Designing an antibody Fv against the tRNA-binding arm of a valyl-tRNA synthetase

The starting design was an antibody Fv set against the helices of a valyl-tRNA synthetase tRNA-binding arm domain-containing protein from Bacterioplanes sanyensis. All structures and binding outcomes here were computed predictions, not measurements.

Target sequence, possibly one domain of the protein: MADSAASQLNQEDDIERLQDQVNLLEQEAQKISNKLSNDGFVSRAPAAKIEAEKQRLEKCQNLAQHYRERILSIVRG

Starting design: VH: EVKLVESGGGLVQPGGSLRLSCATSGFTGSVELMAWVRQPPGKALEWLAFITFTRNNPTTDYSASVKGRFTISRDNSQSILYLQMNTLRAEDSATYYCARLNRGTSGFEYWGQGTLVTVSA VL: QVLMTQTPLSLPVSLGDQASISCRSSQSYVESNGIIYLEWYLQKPGQSPKLLIYKVSNRFSGVPDRFSGSGSGTDFTLKISRVEAEDLGVYYCFQQIGLSMTFGGGTKLEIK

Folding the sequences together gives this model.
């Protein structure tokens, strides 16, 4: 009863929403990573700004990882 | 009848590339997990990568041994699983299996026959 | 990085013996849903692996009840109560921890 066709479609929608969040977070992480790899930014920016960007990067990566683990848990059941 | 069939193995030189295919048939339902697993001759199984089903946005991940060199993907119909292998090394020589997990059992219930990759100068 | 250590590497038996295979994970892990994704596979010579046990202790369809899985934390065991000729081959444990998946090194079950 709990595993109806409607229930399976809801799981696919949940997975898709989580994956959209992962994509957004990974895109943001890539932008931050590119900025931190740019010699112009790194040589000119204040140390506090560089550290703030590193912390943003870590936060994006950790949250994306968490969402990816949730996706895998839904798939495995 | 559910079937997985690997192809695309062969002899390749170090530094070369190869794309493996896993043709799938007989599957119903849309929520699934697939993986590539390899086994060097006489050695243990090694998981390489997984891919989940989504309508548009699969989730993937890789073992450290192949991350950055190998890419797992599926075609638009999701009937063919691929493994793109770049920058091949001698230690990549193995039989390569694709496997599919059926939700519910939560284990890799379906395996192909394997395809042999030999990386040799 | 998670390591899965299987012991013994080789397990010689007589038919009808009980066999016990150990698998130890380098770290304890339970997924957020409360589940331990720990599996056992048998690979016979020249064949692909076959699923025996999933989620620690559940027998896959068609697997004889002489096979049983148990364990928790870092320690897991596969037991075969009465070994038959069709049980010979290499046994692998496998665990998913987060997004990482790892096979053990294998245990060859063979005739004395």
């Amino acid at each position: 009863m709990a595993d109806s066709a409607a229930s399976q479609l809801n799981q696919e929608d949940d997975i898709e929403r989580l994956q959209d969040q992962v994509n957004l977070l990974e895109q943001e992480a890539q932008k931050i990573s590119n900025k931190l790899s740019n010699d112009g930014f790194v040589s000119r920016a204040p140390a506090a700004k560089i550290e703030a960007e590193k912390q943003r990067l870590e936060k994006c990566q950790n949250l994306a990882q968490h969402y990816r683990e949730r996706i895998l848990s839904i798939v495995r059941g | 009848e559910v079937k997985l069939v690997e192809s695309g193995g062969g002899l390749v030189q170090p530094g070369g590339s190869l794309r493996l295919s896993c043709a799938t048939s007989g599957f119903t339902g849309s929520v699934e997990l697939m993986a590539w697993v390899r086994q060097p001759p006489g050695k243990a199984l090694e998981w390489l990568a997984f891919i989940t089903f989504t309508r548009n946005n699969p989730t993937t991940d890789y073992s450290a041994s192949v991350k950055g060199r190998f890419t797992i993907s599926r075609d638009n119909s999701q009937s063919i699983l691929y493994l793109q292998m770049n920058t091949l090394r001698a230690e990549d020589s193995a039989t390569y299996y694709c496997a599919r997990l059926n939700r519910g059992t939560s284990g890799f219930e379906y395996w192909g026959q394997g395809t042999l990759v030999t990386v040799s100068a | 990085q998670v390591l899965m250590t299987q012991t013994p590497l080789s397990l010689p038996v007589s038919l009808g013996d009980q066999a016990s295979i150990s698998c130890r994970s380098s770290q304890s892990y339970v997924e957020s849903n409360g589940i331990i994704y720990l599996e056992w596979y048998l690979q016979k010579p020249g064949q692909s692996p076959k699923l025996l046990i999933y989620k620690v202790s559940n027998r896959f369809s068609g697997v004889p009840d002489r096979f049983s899985g148990s364990g928790s934390g870092t320690d897991f065991t596969l037991k075969i109560s009465r070994v038959e000729a069709e049980d010979l081959g290499v046994y692998y444990c496998f665990q998913q921890i987060g997004l990482s998946m790892t096979f053990g090194g294998g245990t060859k079950l063979e005739i004395k």

Numbering runs sequentially along each chain. Binder residues are marked heavy or light, and all others belong to the target.

In the starting pose, CDR-H1 and CDR-H2 met a polar stretch running from E12 to N23. Heavy V31, heavy L33, heavy F50 and light L99 gathered around L72 and V75, while heavy framework residues reached R68. CDR-H3 and the light loops surrounded the target's end at R76 and G77.

1. The swap heavy L33->F, in CDR-H1, left the modelled interaction about the same. Leucine had rested against L72, and the larger ring also reached V75. Other contacts shifted both ways, including the loss of the salt bridge from light E39 to R76.

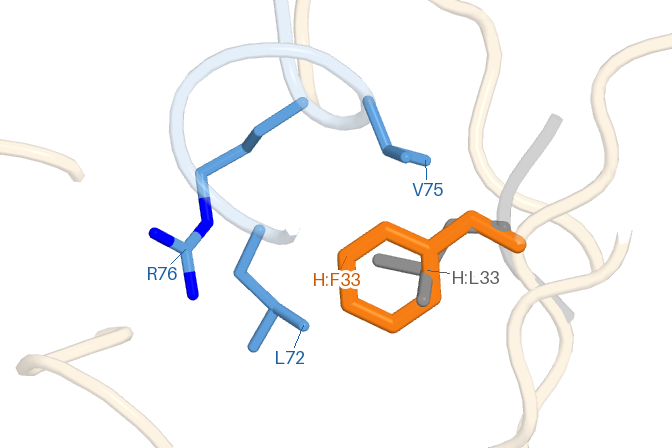
Heavy L33->F beside target L72, V75 and R76, with the old side chain gray, the new one orange and the target's residues blue. Only one of the repeated predictions is pictured each time, with dashes for its possible hydrogen bonds; the description keeps to bonds found in a majority of the models.

2. With heavy R103->K, in CDR-H3, the modelled interaction held steady. Arginine had lain against V75, whereas lysine hydrogen-bonded to Q11. Another long, positively charged side chain apparently served as well here.

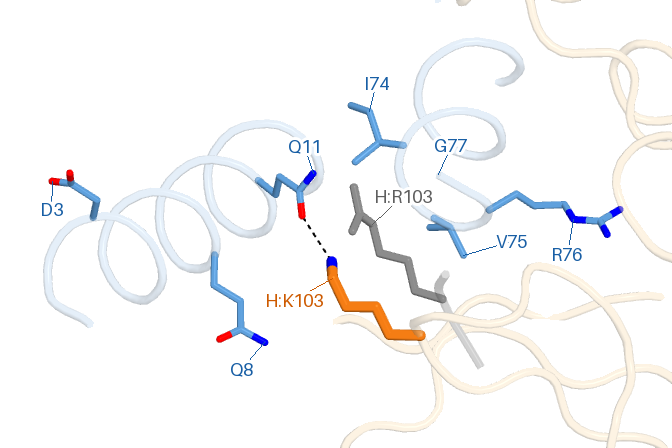
Heavy R103->K with target residues including Q11, I74 and V75.

3. Heavy L101->F, also in CDR-H3, made little difference to the modelled interaction. The ring leaned on R76 as leucine had. R76 gained a hydrogen bond to the backbone of light G98 but lost its salt bridge to light E39, perhaps an even trade.

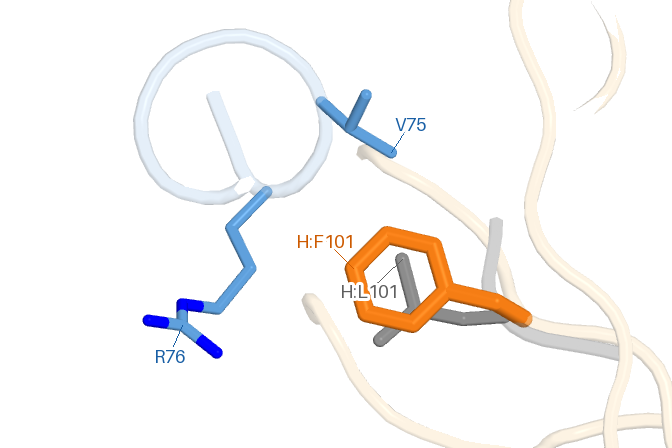
Heavy L101->F beside target V75 and R76.

4. Heavy L101->R made the modelled interaction weaker. Leucine's contact with R76 disappeared, and the new side chain found no stable partner on the target. Placing a positive charge near the target's own arginine was probably unfavorable.

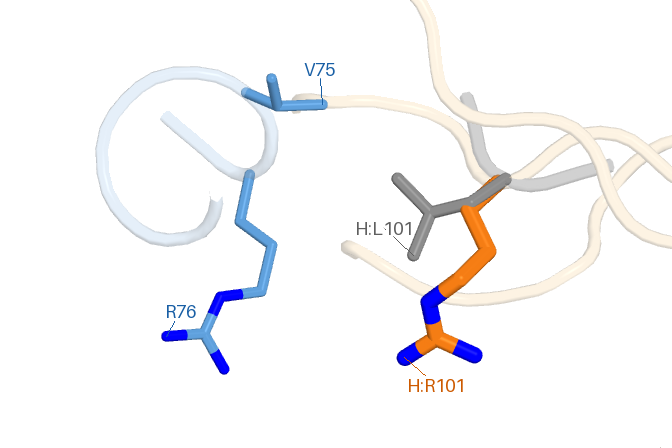
Heavy L101->R beside target V75 and R76.

5. With heavy V31->I, in CDR-H1, the modelled interaction got stronger, and this variant became the best design so far. Isoleucine kept valine's contacts with E12 and V75 and added Q11 and I15. Its extra carbon likely filled space between the target's helices while preserving the branched shape.

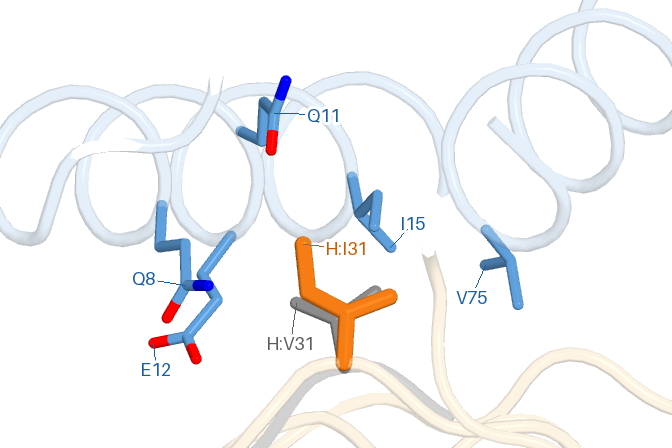
Heavy V31->I among target Q11, E12, I15 and V75.

6. The variant heavy T52->V + heavy P58->S + heavy G104->R strengthened the modelled interaction, and all three swaps were carried forward with heavy I31. In CDR-H2, threonine had touched V75; valine also reached I71, and its backbone hydrogen-bonded to Q19. Heavy S58 only grazed the target, as proline had, and heavy position 104 made no lasting contact before or after. Nearby, heavy T54 gained a hydrogen bond to Q19, although heavy D61 lost its salt bridge to R68. Exchanging a hydroxyl for a methyl plausibly suited the nonpolar patch, but no swap was tested alone.

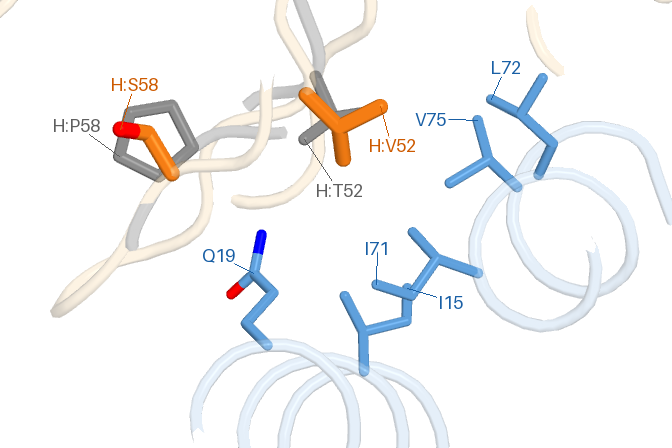
Heavy T52->V and heavy P58->S with target I15, Q19, I71 and V75.

7. After heavy S30->T, in CDR-H1, the modelled interaction was essentially unchanged. Serine's hydrogen bond to E12 gave way to a glancing contact, suggesting that this bond contributed little.

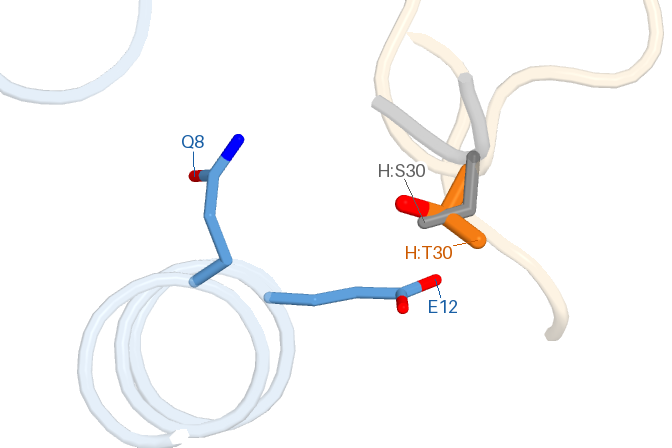
Heavy S30->T near target Q8 and E12.

8. Heavy M34->L + heavy N57->K + light G98->R left the modelled interaction level with the best design so far. Heavy position 34 stayed off the interface. Lysine replaced asparagine's hydrogen bonds to D20 and N23 with a salt bridge to D20. Light R98 met E69 but lacked glycine's backbone bond to R76. These exchanges may have cancelled out.

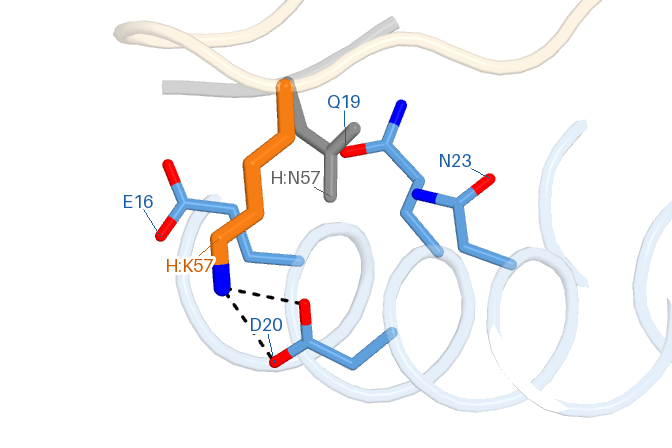
Heavy N57->K with target E16, Q19, D20 and N23.

9. The swap heavy R55->W, in CDR-H2, weakened the modelled interaction. Arginine had formed salt bridges with E12 and D13, and its backbone had bonded to E12 and E16. Tryptophan merely brushed those glutamates. This acidic patch seemed to prefer a flexible positive side chain to a bulky neutral ring.

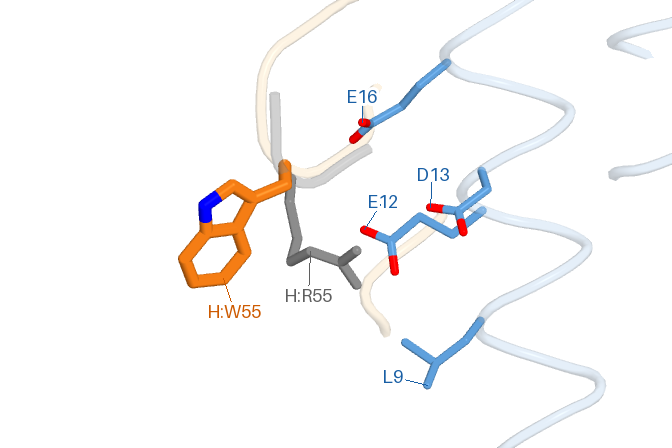
Heavy R55->W beside target L9, E12, D13 and E16.

10. Heavy V52->I produced no clear change in the modelled interaction. Isoleucine kept the backbone bond to Q19 and the contacts with I71 and V75, and it added L72. Heavy T59 lost touch with I71, however, so the added bulk may simply have redistributed the packing.

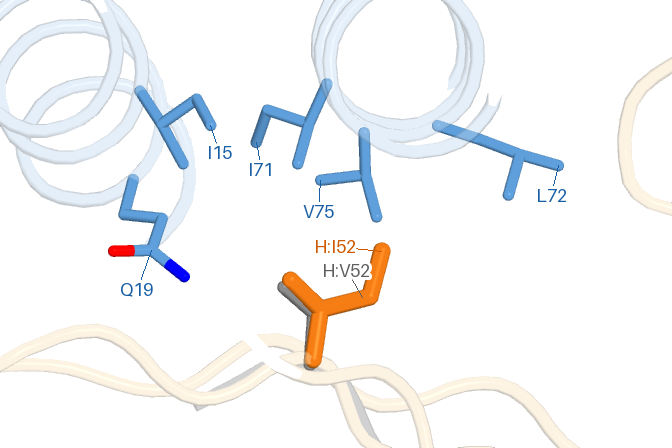
Heavy V52->I among target Q19, I71, L72 and V75.

11. With heavy N57->K + heavy S58->T + light G98->R, the modelled interaction stayed much as it was. Lysine again traded hydrogen bonds for a salt bridge to D20, and light R98 again met E69 in place of R76. Threonine, like serine, only skimmed Q19 and N23, consistent with a tolerant edge position.

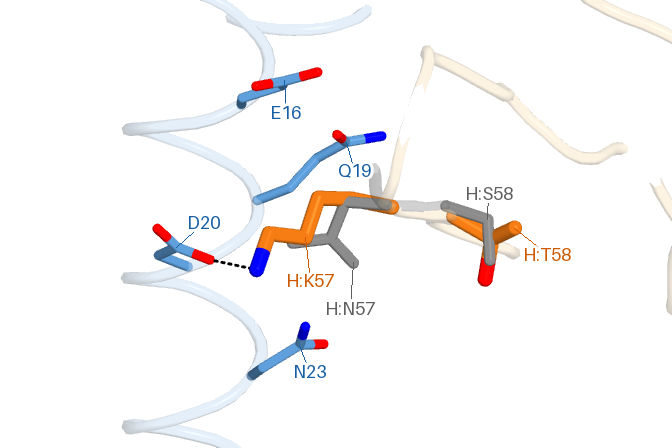
Heavy N57->K and heavy S58->T with target E16, Q19, D20 and N23.

12. Heavy L101->H made the modelled interaction neither stronger nor weaker. In the best design so far, leucine had only faint contact with V75. Histidine settled against it more fully, but that contact apparently added little.

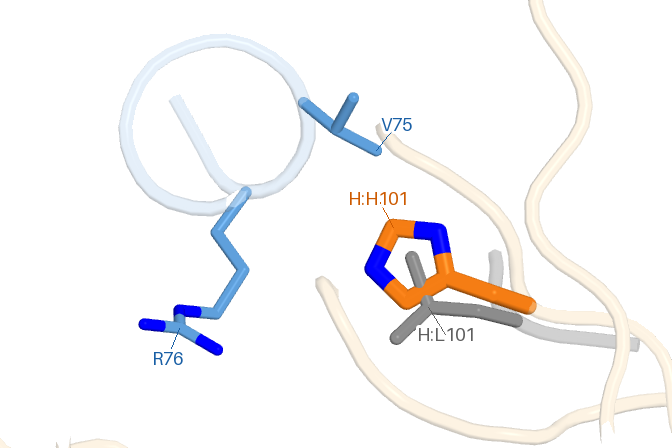
Heavy L101->H beside target V75 and R76.

13. With heavy V52->D, the modelled interaction got far weaker. The variant could not be placed reliably on the target, so its contacts were unknown. Valine had nestled against I71 and V75, where burying a negative charge would probably be costly.

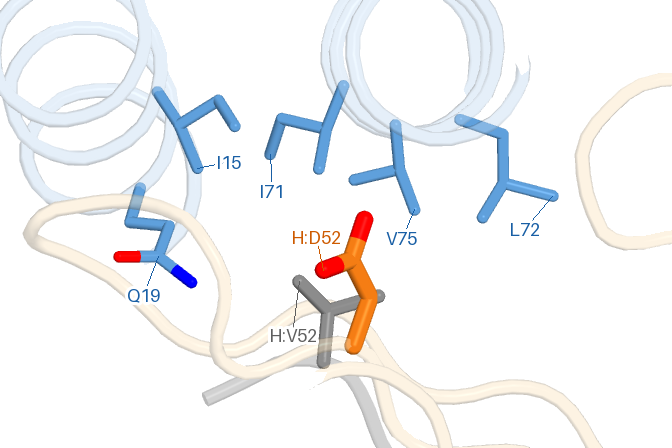
Heavy V52->D, laid onto the earlier design's pose, with target Q19, I71, L72 and V75.

14. Heavy R103->L greatly weakened the modelled interaction. In the best design so far, arginine hydrogen-bonded to Q11 and to the backbones of I74 and V75. Leucine retained only the nonpolar contact with V75, and heavy I31 lost touch with Q11. Since lysine had been tolerated earlier, the position likely needed a long, positive hydrogen-bond donor, which suits the exposed carbonyls at a helix end.

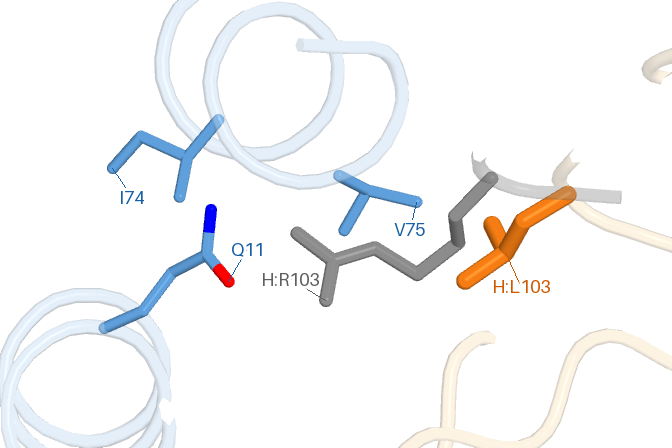
Heavy R103->L beside target Q11, I74 and V75.

15. The variant heavy L33->F + heavy F50->V + heavy V52->F gave a much weaker modelled interaction. Both new rings reached L72 and V75, but heavy V50 lost the original ring's contact with L72, and heavy F52 lacked the backbone bond to Q19. Heavy L33->F alone had been neutral in the starting design, so the other swaps or crowding between the new rings were likelier causes, though these were not separated.

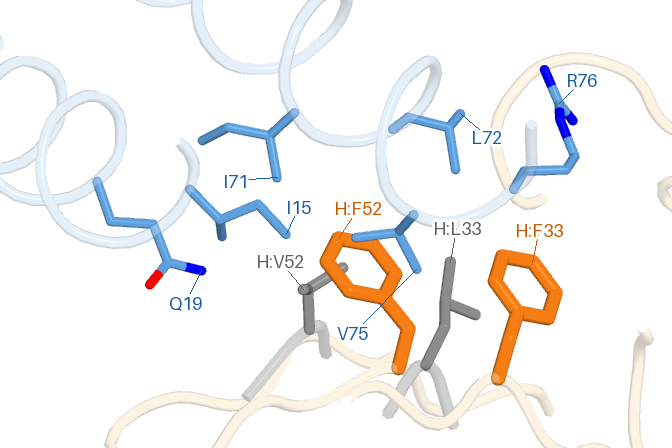
Heavy V52->F and heavy L33->F with target Q19, I71, L72, V75 and R76.

16. Light L99->G, in CDR-L3, hardly altered the modelled interaction. Leucine had lain across Q65, R68, E69 and L72, while glycine just grazed Q65 and E69. Heavy S58 and heavy T59 gained contacts with N23 and V22, respectively, but the contacts did not clearly explain why so large a loss was tolerated.

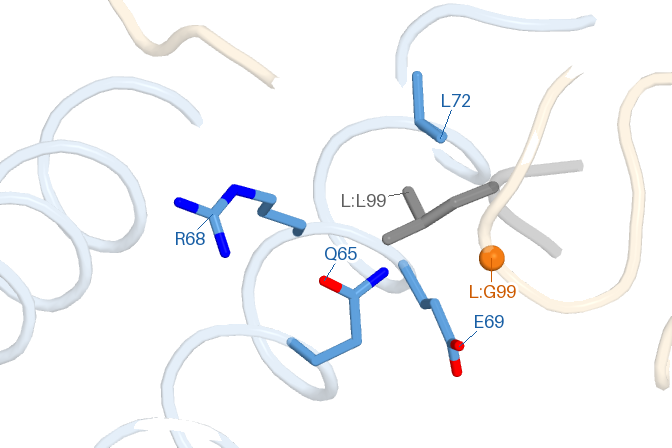
Light L99->G with target Q65, R68, E69 and L72.

17. After heavy N56->V + heavy T59->F + light Y37->I, the modelled interaction was weaker. Each position kept its nonpolar contacts but lost hydrogen bonding: heavy V56 to E16, heavy F59 to Q19, and light I37 to the backbone of G77. Those losses plausibly mattered, though their shares could not be assigned from this variant.

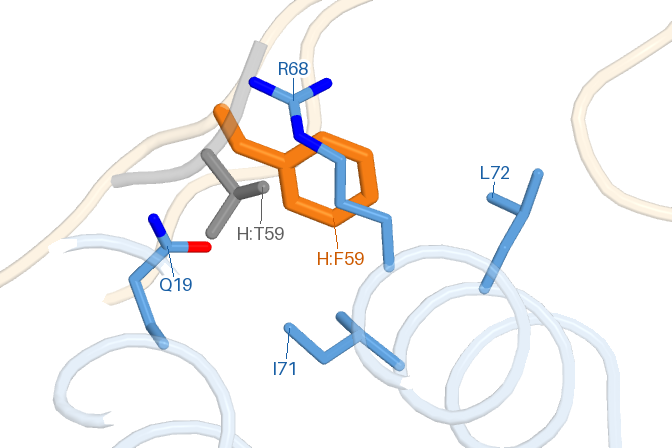
Heavy T59->F among target Q19, R68, I71 and L72.

18. Heavy T59->L, on its own, weakened the modelled interaction. Leucine still touched R68 and I71 but could not replace threonine's hydrogen bond to Q19. Heavy V52 also lost its hold on Q19 and I71, as in the preceding variant, suggesting that the small, hydroxyl-bearing threonine helped seat CDR-H2.

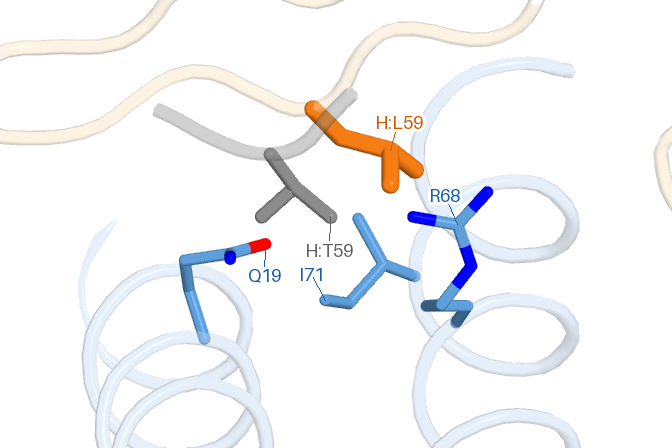
Heavy T59->L among target Q19, R68 and I71.

The best design overall was variant 6, carrying heavy V31->I + heavy T52->V + heavy P58->S + heavy G104->R. Its modelled interaction was stronger than the starting design's, and its interface was predicted with moderate confidence.

Final design: VH: EVKLVESGGGLVQPGGSLRLSCATSGFTGSIELMAWVRQPPGKALEWLAFIVFTRNNSTTDYSASVKGRFTISRDNSQSILYLQMNTLRAEDSATYYCARLNRRTSGFEYWGQGTLVTVSA VL: QVLMTQTPLSLPVSLGDQASISCRSSQSYVESNGIIYLEWYLQKPGQSPKLLIYKVSNRFSGVPDRFSGSGSGTDFTLKISRVEAEDLGVYYCFQQIGLSMTFGGGTKLEIK

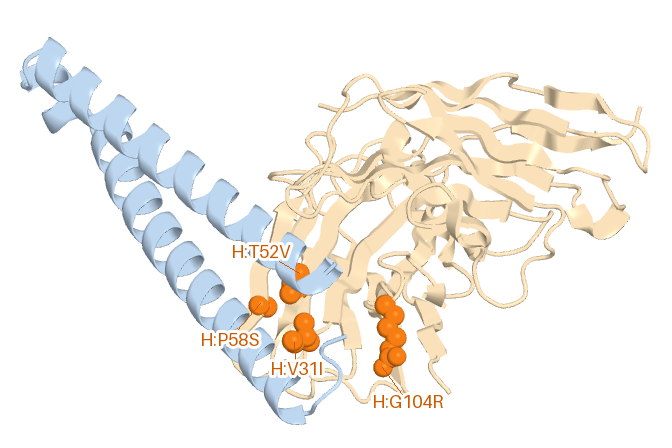
The whole final complex, with the target pale blue, the binder pale orange and the side chains that differ from the start as orange spheres.

The predictions favored a binder that covered the target's nonpolar patch of I15, I71, L72 and V75 with moderately sized, branched side chains. Isoleucine at heavy 31 was the only swap to help on its own. Valine or isoleucine suited heavy 52, with heavy F50 retained beside L72.

Around that patch, the predictions favored polar partners: arginine at heavy 55 for E12 and D13, threonine at heavy 59 for Q19, and arginine or lysine at heavy 103 near Q11 and the helix end. Heavy 30, heavy 57, heavy 58, light 98 and light 99 tolerated the alternatives tried, and heavy 101 accepted leucine, phenylalanine or histidine.

The changes to avoid, by these predictions, were a negative charge at heavy 52, arginine at heavy 101 beside R76, the combined rearrangement of rings at heavy 33, 50 and 52, and hydrophobic replacements for the polar side chains at heavy 55, 59 and 103.